A binder for this site on the YdhG-like domain-containing protein from Leifsonia has to cover a mixed surface. Alanines and larger nonpolar residues, mostly in helices, lie among charged side chains. Burying nonpolar surface is favorable, but taking water away from a polar group is costly unless a new partner replaces it.

Target: MARGVEADTVEEYLDRIGEPFSAALRTVRDRIVELLPEAEQVISYRVPVFRYHGRGLIGLSATAKECSLLLMSPPAAAALDGTLSEGSFSGATLHFPPDAPLGVDTLRTIIAYRVAEAAR

Starting nanobody: QWQLVESGGGLVQAGGSLRLSCTASGFAISDAIMGWYRQTAGNEREWVAFILTSGRTTYADSVKGRFTISRDNAKNTVYLQMNSLKPEDTAVYYCAAFDIEGGRLLEYWGQGTPVTVSS

A model of the two together, with the target as the first chain:
């Protein structure tokens, strides 16, 4: 199911997401930027996506009910499922409630795996 | 100064076994995702196996059931046990480490150890 909104930039997307989801996504976005400041933030598939060396690594979205981190790799989700202390996987999507934004350790683990997976 | 040094490569008959080792210095392997990759002439490196900080292991489909990645944190060493080797496994095998620390991507590669599997 598409969770996108009409937005051309990540800031515009986040402005259009209602609270409390927008604040939660901004918290996670800021943590991702601290972990990987070289990543380019774009709108792709109608949601915020972080690109690293030309490849989409992860994305963010929200519905009226929950926030999501998109791993954009079913194998990565399968490898990490059961090893993280927060969130719940559904396919390649890690769901989290807006009152419990994903922490730095969780994000570091996911980002490091996605970078390793893309290494040649 | 950090370093990854592979060893254990060589010539082996098809159906045989080899164990590769990768010893790290300058960082603790328990803090990183450790991996093995391999490369044949004229091709990109392909992923073979990972061991995650949690200890979870994952494998490429082409090696599942034949290769086992493991680690010994006390020796700061990662292993790749390669069983039931095929000529298609002939490659240079590289050890790699991946982590993020202080807003920096840390990516380290060994020099590679060649493996030849003869028919």
């Amino acid at each position: 199911m598409a969770r996108g909104v009409e937005a051309d930039t990540v800031e515009e997307y986040l402005d259009r997401i209602g609270e409390p989801f927008s604040a939660a996504l901004r918290t996670v976005r800021d943590r991702i930027v601290e972990l990987l400041p070289e990543a380019e933030q774009v709108i792709s598939y109608r949601v915020p996506v972080f690109r690293y060396h030309g490849r989409g690594l992860i994305g963010l979205s929200a519905t009226a009910k929950e926030c999501s981190l998109l791993l954009m790799s079913p194998p990565a989700a399968a490898a990490l499922d059961g090893t993280l202390s927060e969130g719940s996987f559904s396919g390649a999507t890690l769901h989290f409630p807006p009152d419990a934004p994903l922490g730095v350790d969780t994000l570091r683990t996911i980002i490091a795996y996605r970078v390793a997976e893309a290494a040649r | 100064q950090w370093q990854l040094v592979e060893s254990g490569g060589g010539l082996v008959q098809a159906g045989g076994s080899l164990r590769l080792s990768c010893t790290a210095s300058g960082f603790a392997i328990s803090d990183a995702i450790m991996g093995w990759y391999r490369q044949t002439a004229g091709n990109e490196r392909e992923w073979v196996a990972f061991i995650l900080t949690s200890g979870r292991t994952t494998y490429a489909d082409s090696v599942k059931g034949r290769f086992t990645i493991s680690r010994d944190n006390a020796k700061n060493t990662v292993y790749l046990q390669m069983n039931s080797l095929k000529p298609e496994d002939t490659a240079v095998y590289y050890c790699a480490a991946f982590d993020i620390e202080g807003g920096r991507l840390l990516e380290y590669w060994g020099q590679g150890t060649p493996v030849t599997v003869s028919s």

All structures and binding effects here are computed predictions, not experimental findings. Numbering runs sequentially along each chain, not by an antibody scheme. Every swap is made in the binder, on the reference, meaning the best design so far.

## Design 1: positions 56 and 98

With R to W at position 56 and F to A at position 98, the complex is likely far looser than with the reference. In CDR2, R56 hydrogen-bonds to the backbone of target A79 and D81, while F98 in CDR3 covers target A116 and A119. Tryptophan has fewer donors and alanine has no ring, so either could be responsible, but no reliable bound structure emerges.

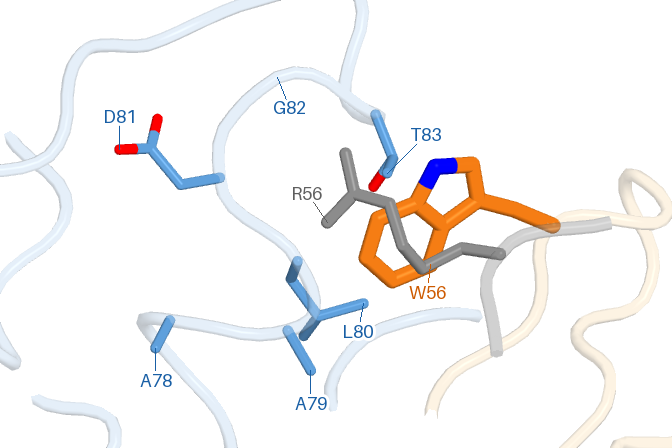
R to W at position 56, with the old side chain gray, the new one orange and target A78 through T83 blue. Dashes in these pictures mark polar contacts in a single prediction; only those that persist from model to model count as bonds in the text.

## Design 2: positions 50 and 100

Swapping F to V at position 50 and I to R at position 100 makes the predicted grip much looser. F50 in CDR2 lies against target Y113, A116 and E117, and I100 in CDR3 meets target L35 and I111. The variant cannot be placed with confidence. Reduced coverage and a charge facing nonpolar residues are both plausible causes.

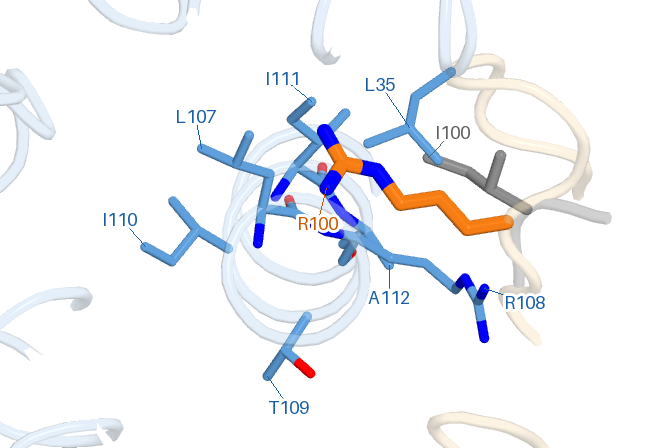
I to R at position 100, laid onto the reference pose beside target L35, R108 and I111.

## Design 3: positions 50 and 98

The variant with F to N at position 50 and F to L at position 98 is expected to be a far weaker binder. Both rings that touch target A116 are gone. No dependable pose results, and the two effects cannot be separated.

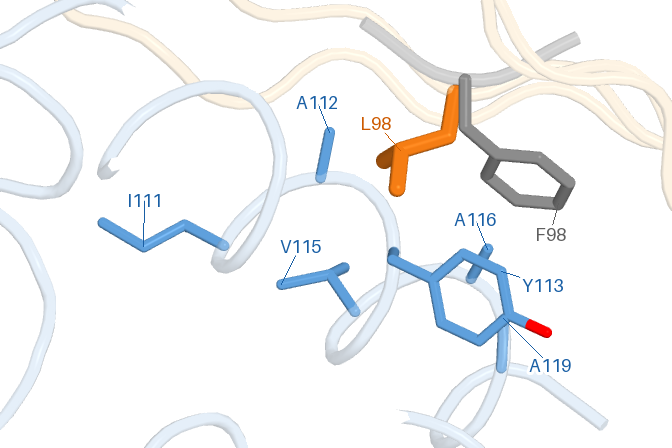
F to L at position 98, with target V115, A116 and A119.

## Design 4: position 98

Against the reference, F to M at position 98 is predicted to be far worse. Methionine is nonpolar, yet this swap alone leaves the binding mode uncertain. The small target residues A116 and A119 probably suit a broad, rigid ring better than a flexible chain.

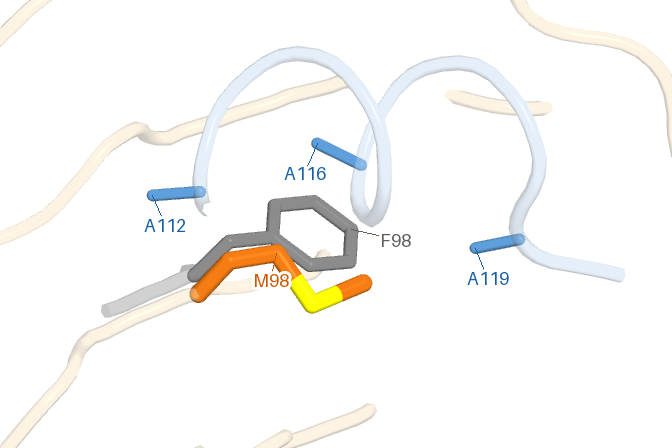
F to M at position 98, with target A112, A116 and A119.

## Design 5: positions 50 and 103

After F to L at position 50 and G to V at position 103, the modelled interaction is essentially undisturbed. L50 keeps target Y113 and A116 but loses E117, and V103 rests on target E34, which glycine only grazes. Elsewhere, binder L105 gains a backbone hydrogen bond with target L35, while binder R45 loses its bond to target R120. These changes may cancel, and neither swap is kept.

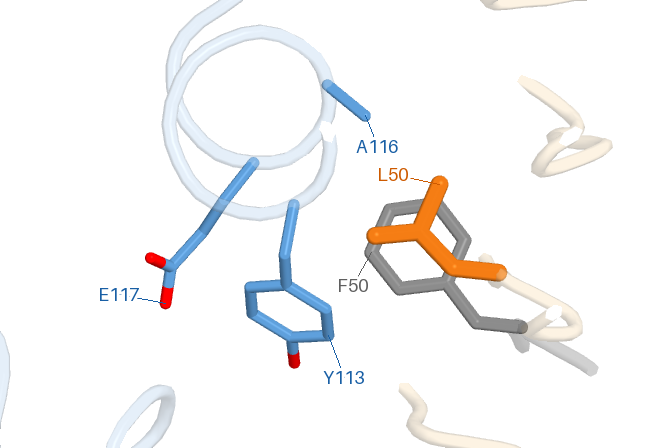
F to L at position 50, with target Y113, A116 and E117.

## Design 6: positions 50 and 58

The binder takes F to W at position 50 and T to I at position 58, and a large predicted impairment follows. In the reference, T58 touches target A79 and F50 meets the helix bearing target Y113. Larger side chains may crowd this region, though there is no trustworthy pose to confirm it.

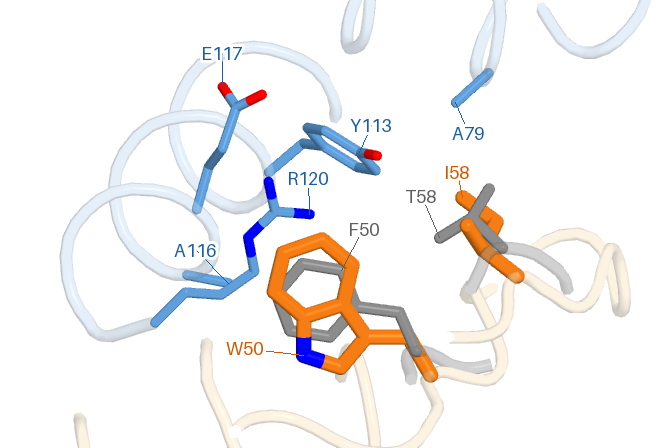
F to W at position 50 and T to I at position 58, with target A79, Y113, A116 and E117.

## Design 7: position 33

With I to L at position 33, the complex is likely far tighter. This CDR1 residue keeps its contact with target Y113 and trades target A112 for A116. Since the two side chains are isomers, shape is the probable cause: branching one carbon farther out may fit the helix better. This design becomes the reference.

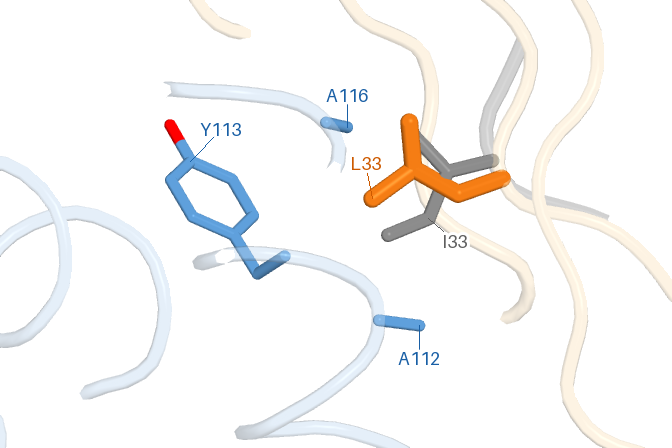
I to L at position 33, with target A112, Y113 and A116.

## Design 8: positions 58 and 105

Swapping T to V at position 58 and L to V at position 105 tightens the predicted grip. V58 stays on target A79 but gives up threonine's hydrogen bond to target Y113. V105 retains target Y52 and V115, and binder I100 now reaches target A112. Compact nonpolar groups may seat better, although neither swap can be credited alone. Both are carried forward.

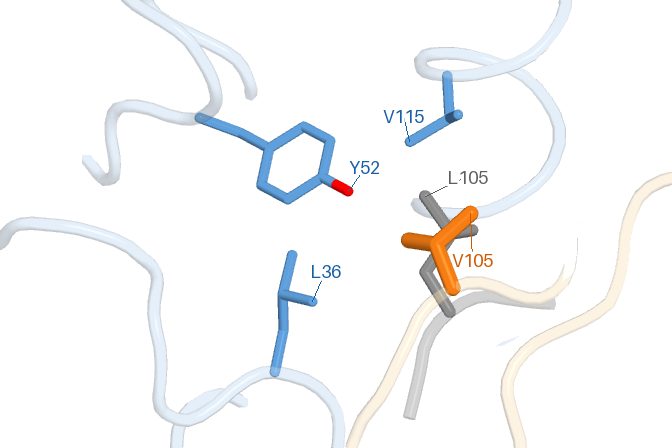
L to V at position 105, with target L36, Y52 and V115.

## Design 9: position 99

The variant with D to S at position 99 is expected to bind about equally well. D99 only brushes target R108, and serine makes no lasting contact, so the opposite charges seem to contribute little. The reference stands.

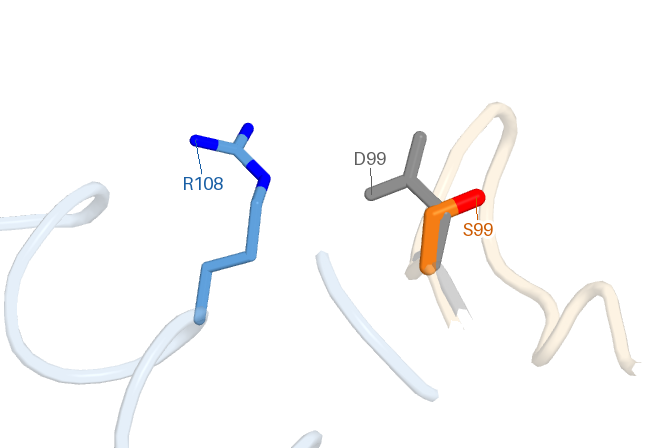
D to S at position 99, with target R108.

## Design 10: positions 58 and 103

Against the reference, V to F at position 58 with G to I at position 103 is predicted to be far worse. V58 already touches target A79, and G103 skims target E34 through P37. Added bulk could obstruct either spot, but the bound arrangement is unresolved.

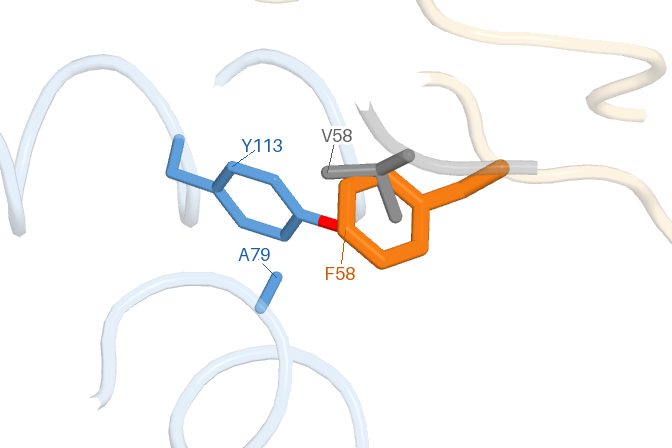
V to F at position 58, with target A79 and Y113.

## Design 11: position 31

After D to S at position 31, the modelled interaction is about the same. Neither side chain at this CDR1 position holds a contact with the target, which probably explains the indifference. The swap is not kept.

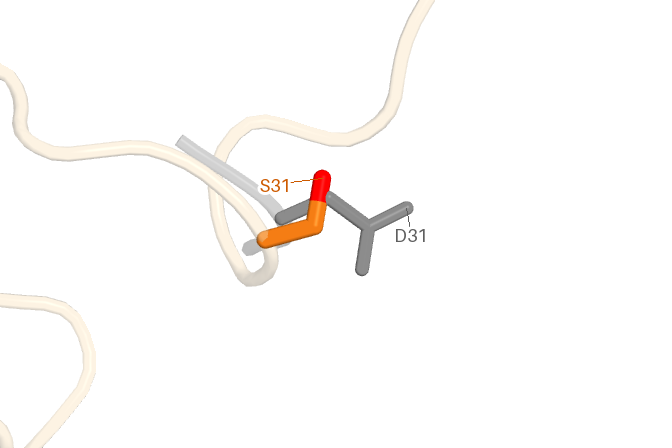
D to S at position 31, with no target residue near enough to draw.

## Design 12: position 50

The binder takes F to S at position 50, and predicted binding is impaired. Serine loses the ring's contacts with target Y113, A116 and E117. Binder Y37 also lets go of target A116 and A119, suggesting that bulk at position 50 helps seat the nearby framework.

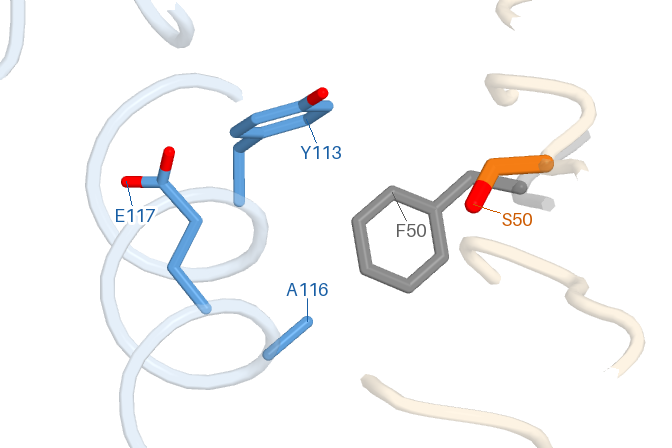
F to S at position 50, with target Y113, A116 and E117.

## Design 13: positions 50 and 56

With F to Q at position 50 and R to S at position 56, the complex is likely far looser. Q50 exchanges the ring's packing for a hydrogen bond to target R120. S56 loses the bonds to target A79 and D81 and scarcely reaches T83, and binder Y37 again disengages. The new polar contact apparently cannot repay these losses.

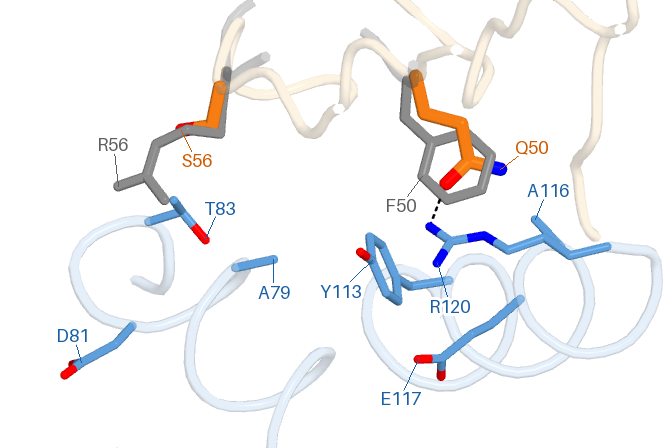
F to Q at position 50 and R to S at position 56, with target A79, D81, T83, Y113 and R120.

## Design 14: positions 50 and 100

Swapping F to R at position 50 and I to F at position 100 greatly loosens the predicted grip. The binder shifts: R50 bonds to the backbone of target I17 and E19, and F100 leaves target L35, I111 and A112 for a patch including I17 and F21. Binder E44 loses its salt bridge to target R120. The pair seems to fit the original site poorly.

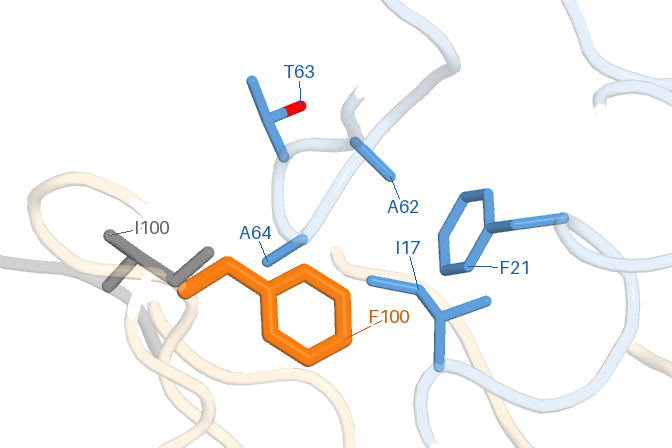
I to F at position 100, with the old binder laid onto the new pose beside target I17, F21 and A62 through A64.

## Design 15: positions 32 and 99

The variant with A to F at position 32 and D to A at position 99 is expected to be a stronger binder. Position 32 makes no persistent target contact before or after, and A99 drops a marginal one with target R108. The contacts do not explain the gain. Both swaps enter the reference.

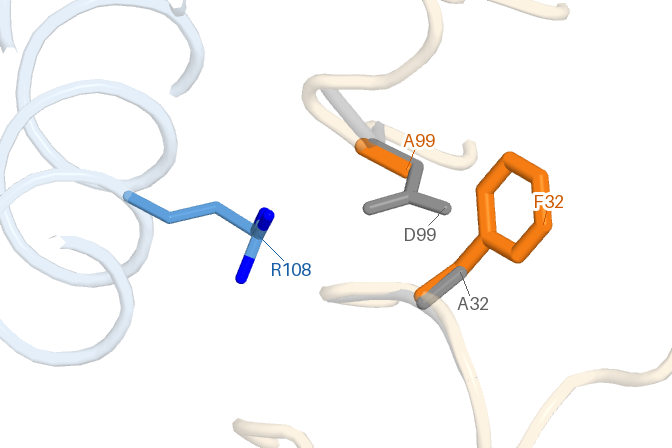
A to F at position 32 and D to A at position 99, with target R108.

## Design 16: positions 56 and 58

Against the reference, R to F at position 56 with V to Y at position 58 is predicted to be far worse. F56 still touches target T83 but cannot donate hydrogen bonds to the backbone of A79 and D81. Y58 keeps valine's packing on target A79 and Y113 and adds a bond to the A79 backbone. That seems insufficient, especially as binder L52, F98 and I100 also lose contacts.

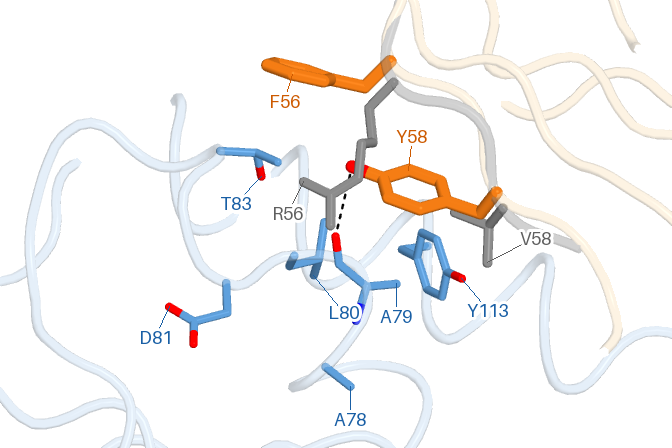
R to F at position 56 and V to Y at position 58, with target A79, D81, T83 and Y113.

## What the target wants

The best design overall is design 15, predicted to bind far better than the start. It carries F32, L33, V58, A99 and V105.

Final nanobody: QWQLVESGGGLVQAGGSLRLSCTASGFAISDFLMGWYRQTAGNEREWVAFILTSGRTVYADSVKGRFTISRDNAKNTVYLQMNSLKPEDTAVYYCAAFAIEGGRVLEYWGQGTPVTVSS

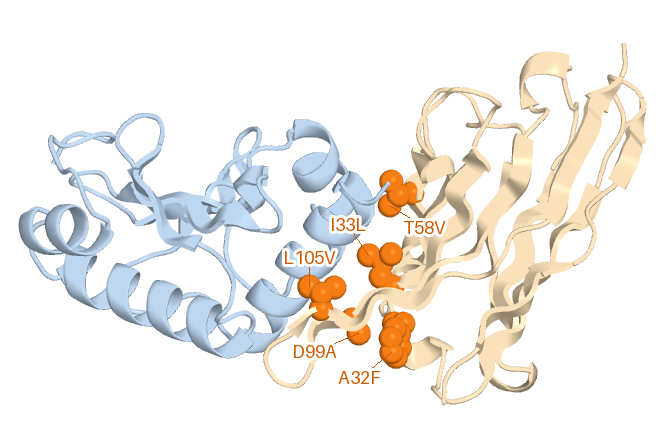
The final complex, with the target pale blue, the binder pale orange and side chains that differ from the start as orange spheres.

The predictions favor well-fitted nonpolar side chains over target Y113, V115, A116 and A119: leucine at binder position 33 and phenylalanine at 50 and 98. Leucine at 50 appears tolerable in the one pairing tried. Aliphatic residues extend the cover, with binder I100 on target L35 and I111, V105 on target Y52 and V115, and V58 on target A79 and Y113.

Around this core, the favored design keeps its polar partners. Binder R56 bonds to the backbone of target A79 and D81, binder Y37 to that of target A116, and binder E44 and R45 engage target R120.

The predictions argue most directly against methionine at 98 and serine at 50. With less certainty, because the swaps come in pairs, they also disfavor other polar residues at 50, replacing R56 or I100, and bulky side chains at 58.